Tuning a minibinder against an archaeal DUF4325 protein

The target is a DUF4325 domain-containing protein from Archaea: MITCQSETILSLRAQVSSNLALRYSADDLFDYINNLNESRIVLDFSGIESITRSFAHQYILNKSKSNKQIVECDVPINIKPMFELVERQHSNQRREAIIAI

The starting design is a 74-residue minibinder: NPRRFMRKLTDEEEIKLILDSIEDDIGYIEEDTEELETADDDDREETFAQLVNDIGDLRSNVELLIKAIRKALA

Backbone model:
Amino acid sequence: MITCQSETILSLRAQVSSNLALRYSADDLFDYINNLNESRIVLDFSGIESITRSFAHQYILNKSKSNKQIVECDVPINIKPMFELVERQHSNQRREAIIAI
Amino acid sequence: NPRRFMRKLTDEEEIKLILDSIEDDIGYIEEDTEELETADDDDREETFAQLVNDIGDLRSNVELLIKAIRKALA
């Protein structure tokens, strides 16, 4: 039997809010996540009603810096487009920075 | 229930953080309007949708600010 570093499941509604509005909240979330012992973190988006561009941008940035394996589940249909937009913008900014060199 | 780390924010700290997010919203709106000034027909619809979204974010954060100020003054 191997008892590995297990995953943990975090409800974003419980940990943050059903309305993901503040850039600070994304920072606070990842301060907590990055100090957990587990290497695999499941973020449960059940019950999230809204997300702002400011939160989404900071979330994507912080996720890209984290060494945790982040798994997102139950992401409501109404917030997926914001994540896709922000991820595209994040990738474009990296490409433009590379080209400018 | 998973244990979470959460520090308590004073009313003043909460208000300051909401103001930071409002400043973000204003910056996004300014960026969007600059892009609209130079958008060709192909880009204009997407840029307008971004502007509408960022205005919605501003409205939501102003609502949060009103609630936070009312709590602080209660």
């Amino acid at each position: 039997m191997i008892t590995c570093q297990s995953e943990t499941i975090l409800s974003l509604r419980a940990q943050v809010s059903s309305n993901l509005a503040l850039r600070y909240s994304a920072d606070d979330l990842f301060d907590y996540i990055n100090n957990l012992n587990e290497s695999r973190i499941v973020l449960d988006f059940s019950g999230i009603e809204s997300i702002t561009r400011s939160f989404a941008h900071q979330y994507i940035l912080n996720k890209s810096k984290s060494n945790k394996q982040i798994v997102e589940c139950d992401v409501p249909i109404n917030i997926k487009p914001m994540f896709e937009l922000v991820e595209r913008q994040h990738s474009n900014q990296r490409r433009e920075a590379i080209i400018a060199i | 229930n998973p244990r979470r780390f959460m520090r308590k924010l004073t009313d003043e700290e909460e208000i300051k953080l909401i103001l930071d997010s409002i400043e973000d919203d204003i910056g996004y709106i300014e960026e969007d309007t600059e892009e609209l000034e130079t958008a060709d027909d192909d880009d204009r619809e997407e840029t307008f949708a971004q502007l509408v979204n960022d205005i919605g974010d501003l409205r939501s954060n102003v609502e949060l600010l009103i609630k936070a100020i009312r709590k602080a003054l209660a």

The site is mostly helical. The binder's opening loop lies against target Q15, Y24 and Y32. Its first helix runs past target L22, R23 and Y24 toward S54 and R53, and its second reaches target T52, R53 and R88. All structures and binding effects here are computed, not measured, and may be mistaken.

Each candidate is made from the parent, the best design so far, and its mutations carry forward only if it improves on that parent.

Is D to Y at position 24 a good or bad idea for binding? Binder D24, in the first helix, forms a salt bridge with target R23 and a hydrogen bond with target S54. A bad idea: predicted binding drops. The candidate has no reliable placement on the target, perhaps because a bulky, neutral ring cannot replace the charge pair.

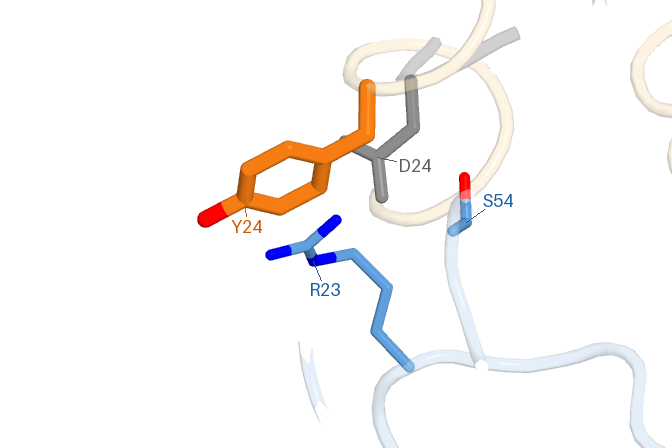
D to Y at position 24, with the old side chain in gray, the new one in orange, and target R23 and S54 in blue. These views use one predicted model apiece and draw its polar contacts as dashes; only those that persist from model to model count as bonds in the text.

Does D to Y at position 20 make the binder hold on more tightly? Binder D20, a helical turn earlier, only grazes target R23. Seemingly not; the modelled grip loosens. The tyrosine finds no lasting partner, while binder S21 loses its hydrogen bond to the target R23 backbone and binder D24 loses target S54. The ring probably disturbs its neighbours' fit.

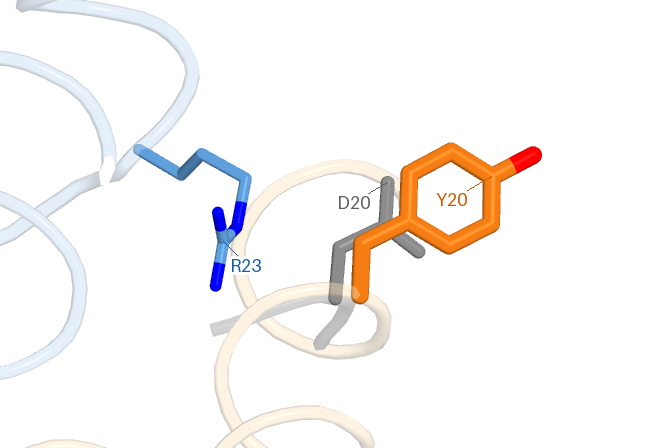
D to Y at position 20, beside target R23.

Does H in the first helix, as D to H at position 24, make a better or worse binder? It replaces the aspartate linking target R23 and S54. A worse one, by prediction. No dependable bound arrangement emerges, and histidine likely lacks the negative charge that suits the arginine.

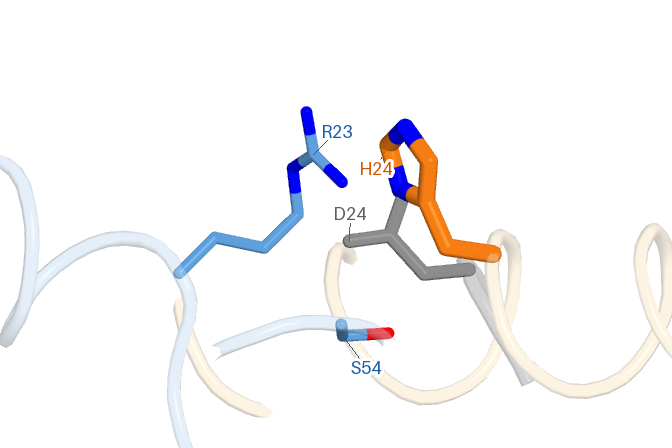
D to H at position 24, with target R23 and S54.

Is it a good idea to combine R to W at position 3, R to E at position 7 and D to F at position 54? Binder loop residues R3 and R7 brush target Y32 and Y24 respectively, and second-helix D54 makes a salt bridge with target R53. A bad idea: predicted binding falls sharply. The docking becomes uncertain. Losing the salt bridge is a plausible cause, though the mutations cannot be judged separately.

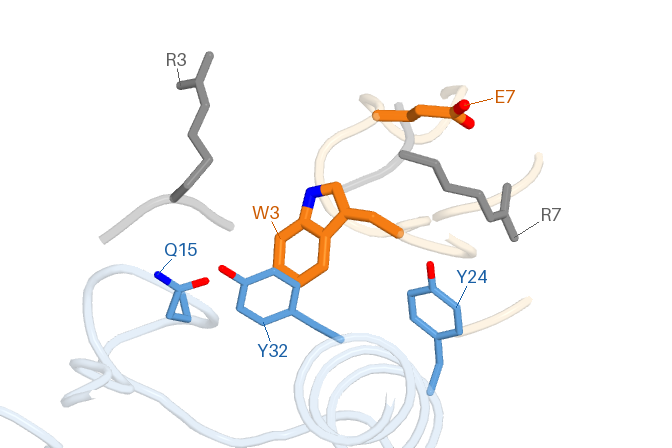
R to W at position 3 and R to E at position 7, laid onto the parent's pose, with target Q15, Y24 and Y32.

Does D to E at position 24 tighten the hold? The parent's aspartate engages target R23 and S54. Seemingly not; the computed grip stays similar, and the parent stands. Glutamate keeps both the salt bridge and the hydrogen bond. Binder Y28 trades its contact with target S54 for a hydrogen bond to target R23, and binder S21 loses its bond to that arginine's backbone. With the charge preserved, the extra length appears tolerable.

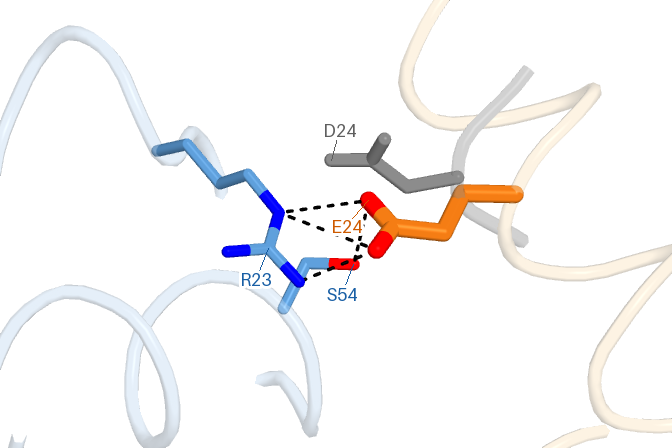
D to E at position 24, with target R23 and S54.

Would Y to E at position 28 give a better or worse binder? Binder Y28, in the first helix, rests against target R53 and S54. A far worse binder is predicted, with no clear way of docking. An acid near arginine sounds attractive, but binder E31, D32 and D54 already pair with target R53, so the ring's broad surface is probably worth more than another charge.

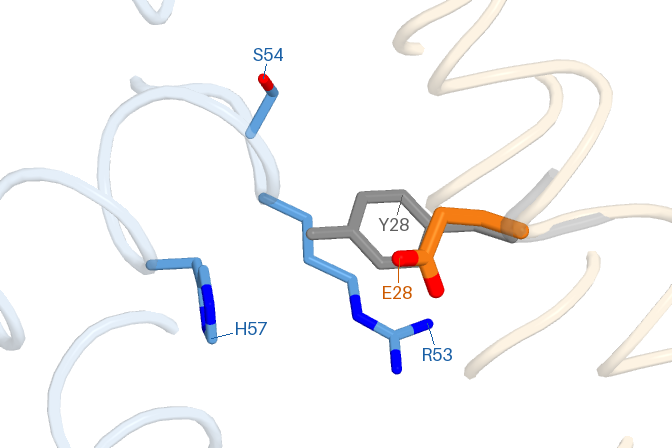
Y to E at position 28, laid onto the parent's pose, with target R53, S54 and H57.

How about P to R at position 2, M to F at position 6 and L to M at position 64: good idea or bad? The old residues make only glancing contact, binder P2 with target Q15, M6 with target Q15 and D28, and L64 with target A21 and L22. Neither, really: predicted binding holds steady, so none is kept. Binder F6 now leans on target D28 and M64 on target L22, while R2 stays peripheral. The added contacts bring no evident net gain.

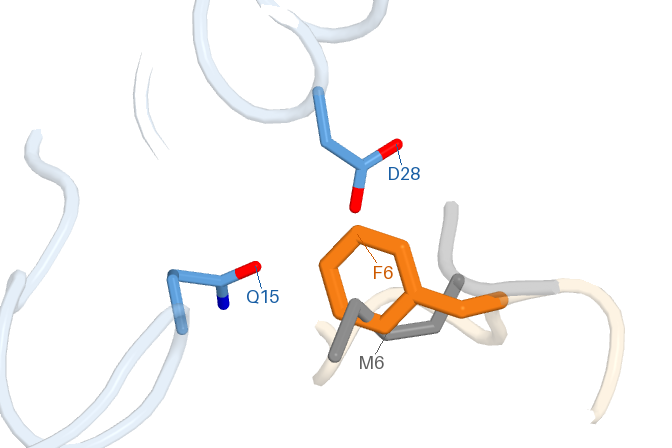
M to F at position 6, with target Q15 and D28.

Does the candidate with R to L at position 4 hold on more tightly? Binder R4, in the loop, touches target Q15 and Y32 and hydrogen bonds to the Q15 backbone. Apparently not; its modelled grip is similar, and R4 stays. Leucine retains only the contact with target Y32, suggesting that the hydrogen bond is dispensable.

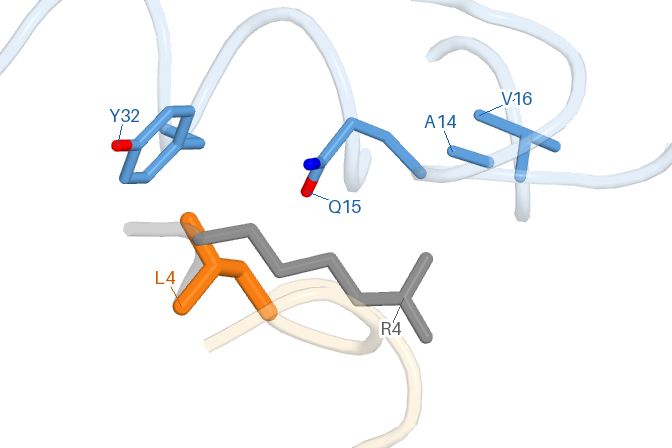
R to L at position 4, with target A14, Q15, V16 and Y32.

Is the binder better or worse with R to V at position 3 and I to K at position 18? Binder R3 skims target Y32, and first-helix I18 sits against target L22. Worse, the prediction says, and its position on the target is unresolved. Putting a charged lysine against leucine is the likelier problem, although the valine could contribute.

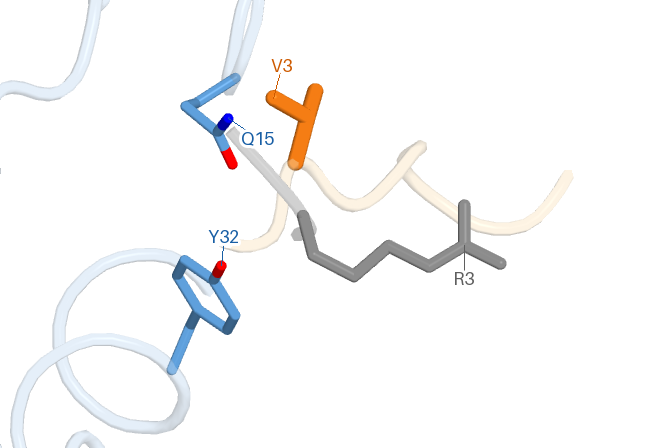
R to V at position 3, with target Q15 and Y32.

Is Y to D at position 28 a good idea? This removes the binder ring lying against target R53 and S54. A bad idea: computed binding drops steeply. No convincing complex forms, and aspartate, like glutamate, presumably cannot supply the ring's packing surface.

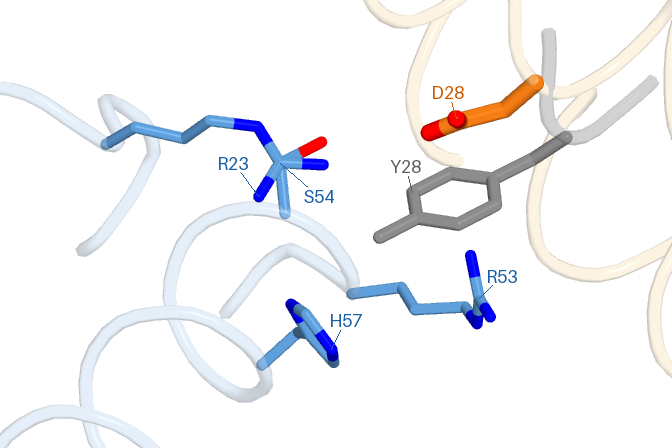
Y to D at position 28, with target R23, R53, S54 and H57.

Does D to Q at position 24 give a firmer hold? The aspartate's partners are again target R23 and S54. Seemingly not; the predicted grip loosens greatly, leaving no trustworthy placement. Glutamine is nearly the shape of the tolerated glutamate but is neutral, which points to charge as the important property.

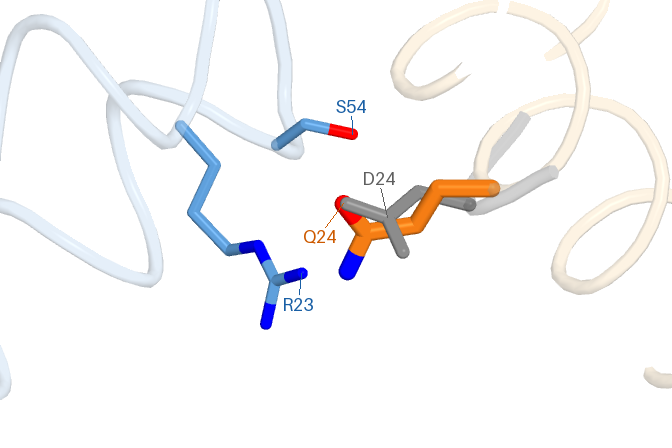
D to Q at position 24, with target R23 and S54.

Do F to H at position 5 and D to S at position 24 make a better or worse binder? Binder F5 has no stable target contact in this parent, while D24 holds target R23 and S54. A worse binder, as modelled. Histidine finds no partner either. Serine hydrogen bonds to target R23, but the salt bridge, the target S54 contacts and binder S21's hydrogen bond disappear. That fits a need for acid at position 24, though the histidine may share the blame.

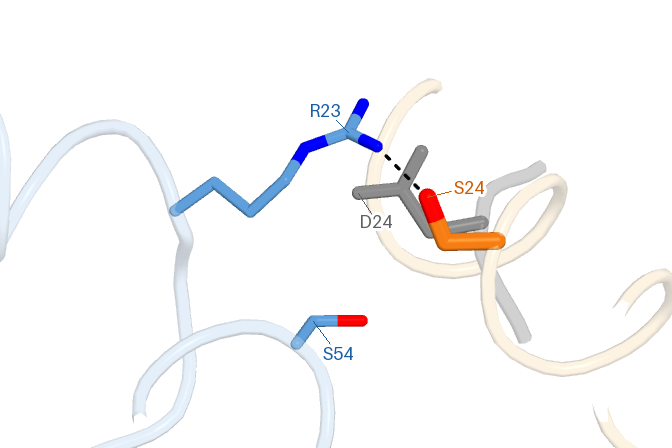
D to S at position 24, with target R23 and S54.

Good idea or bad: L to D at position 17? Binder L17, in the first helix, nestles against target Y24. Bad; expected binding drops. The bound arrangement is uncertain, probably because a short, charged side chain makes a poor partner for an aromatic ring.

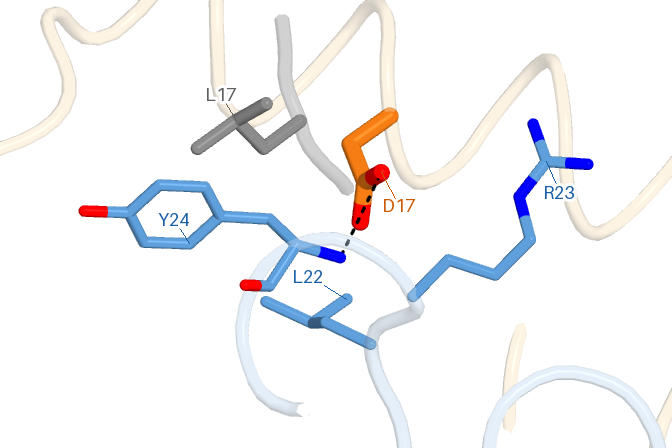
L to D at position 17, with target L22, R23 and Y24.

Does L to I at position 64 tighten the hold? Binder L64, in the second helix, scarcely reaches target A21 and L22. Seemingly yes: predicted binding improves, and this becomes the parent. Isoleucine settles against target L22, although binder Y28 loses touch with target S54. Methionine also reached that leucine, in a combined candidate with no gain, so isoleucine's branched shape may matter more than contact alone.

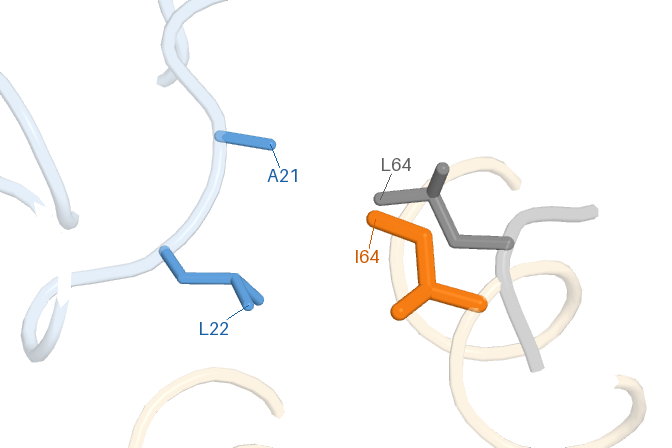
L to I at position 64, with target A21 and L22.

Would R to S at position 3 with N to Q at position 61 give a better or worse binder? In this parent, binder R3 brushes target A14, and second-helix N61 brushes target A21 and L22. A better binder is predicted, and both mutations carry forward. Binder S3 hydrogen bonds to the backbone of target Q15, and Q61 to that of target A21. The loop also gains hydrogen bonds from binder R4 to target Y32 and from binder R7's backbone to target D28, with R7 resting on target Y24. A smaller residue may let the loop settle while glutamine adds reach, but neither can take sole credit.

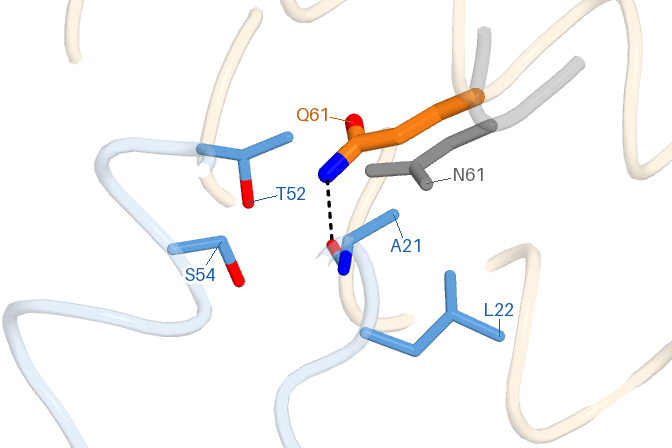
N to Q at position 61, with target A21, L22, T52 and S54.

Is F to I at position 5 with S to A at position 21 a good idea? Binder F5 now lies among target Q15, V16, D28, L29 and Y32. First-helix S21 touches target L22 and hydrogen bonds to the target R23 backbone. A bad idea: predicted binding plunges, with no settled docking. Alanine cannot make the serine's hydrogen bond, and isoleucine is smaller than phenylalanine, so either could be responsible.

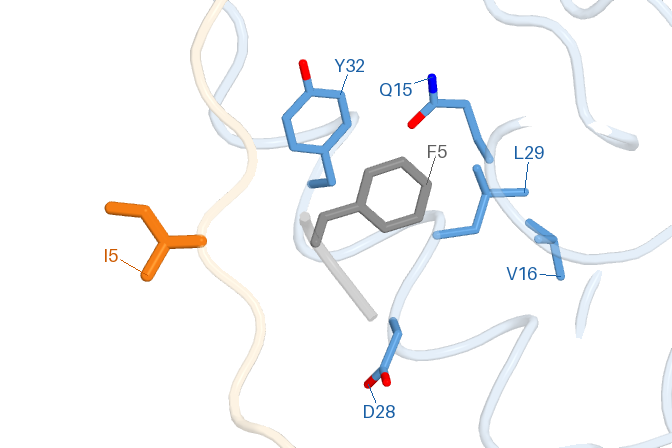
F to I at position 5, laid onto the parent's pose, with target Q15, V16, D28, L29 and Y32.

Do Y to L at position 28 and E to L at position 31 strengthen the hold? Binder Y28 lies against target R53 and S54 in this parent, and E31 forms a salt bridge with the same arginine. Seemingly not; the modelled grip is far looser, and the placement unreliable. Hydrophobic bulk alone seems a poor substitute for a ring and an acid around target R53.

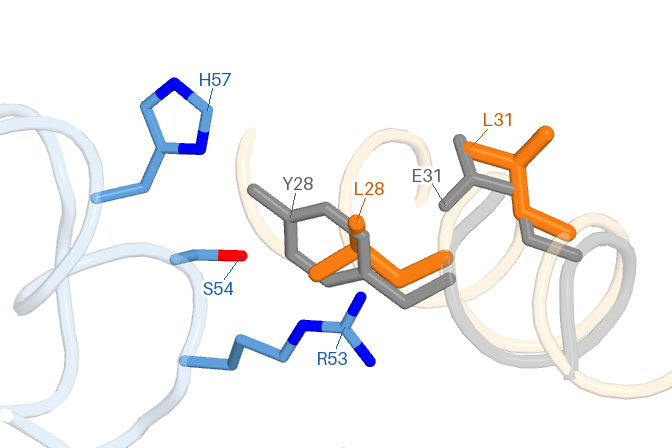
Y to L at position 28 and E to L at position 31, with target R53, S54 and H57.

Does D to T at position 25 make a better or worse binder? Binder D25, in the first helix, has no persistent contact with the target. A better one, by prediction, and it becomes the parent. Threonine only grazes target S54, and a hydrogen bond from binder D20's backbone to target R23 is lost. The contacts do not explain the gain, though less crowding of negative charge on this helix might.

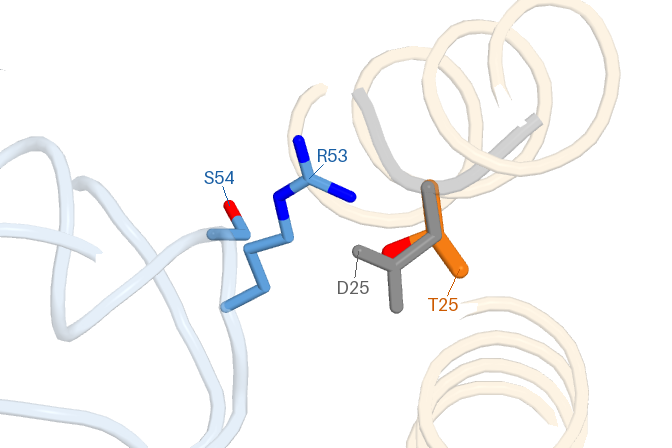
D to T at position 25, with target R53 and S54.

Are F to I at position 5, M to L at position 6 and Q to R at position 50 a good idea together? Binder F5 covers target Q15, V16, D28, L29 and Y32, M6 touches target D28, and second-helix Q50 touches target L85. A good idea: predicted affinity rises, and all are kept. Binder I5 retains its patch apart from target V16, which binder L6 now contacts along with target S25. Binder R50 still meets target L85 but sits near the like-charged target R53. Better loop packing may outweigh that repulsion, though no mutation is isolated. Since I5 is acceptable here, suspicion for the earlier loss shifts toward S to A at position 21, unless L6 is compensating.

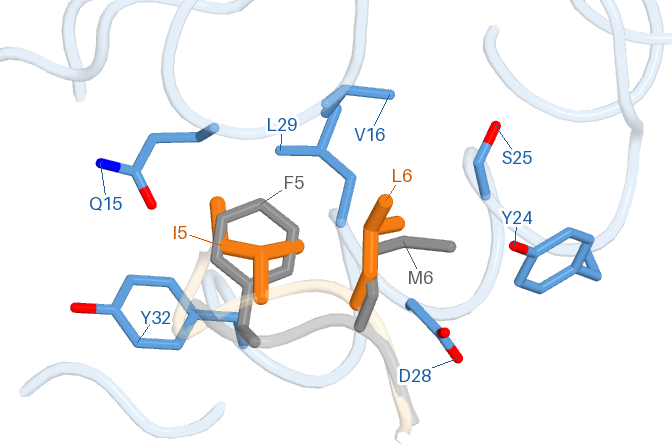
F to I at position 5 and M to L at position 6, with target Q15, V16, Y24, S25, D28, L29 and Y32.

That candidate is the best overall, with a confidently modelled interface and far better predicted binding than the start: NPSRILRKLTDEEEIKLILDSIEDTIGYIEEDTEELETADDDDREETFARLVNDIGDLRSQVEILIKAIRKALA

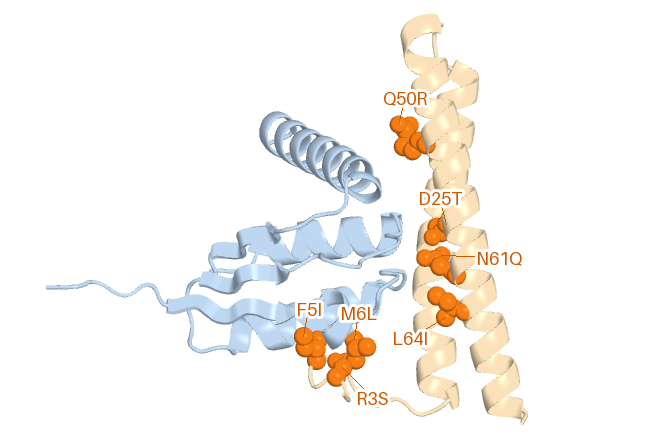
The whole final complex, with the target in pale blue, the binder in pale orange, and side chains that differ from the start as orange spheres.

What does this target want? At the centre, the predictions favor an acid at binder position 24, either D or E, to pair with target R23 and hydrogen bond to target S54. They favor tyrosine at position 28 against target R53, which the final design also surrounds with binder E31, D32 and D54.

Around that centre, the favored design places hydrophobic side chains on the target's nonpolar surfaces: binder L17 on target Y24, binder I18 and I64 on target L22, and binder I5 and L6 on the patch around target V16, L29 and Y32. Binder S3, S21 and Q61 supply polar groups that reach the target's backbone, and threonine is preferred to aspartate at position 25.

The predictions argue against removing the charge at binder position 24, replacing the ring at 28 with an acid, or putting aspartate at 17 or tyrosine at 20. Less certainly, because these mutations came with others, they also discourage lysine at 18, alanine at 21, and hydrophobic replacements for the acids facing target R53.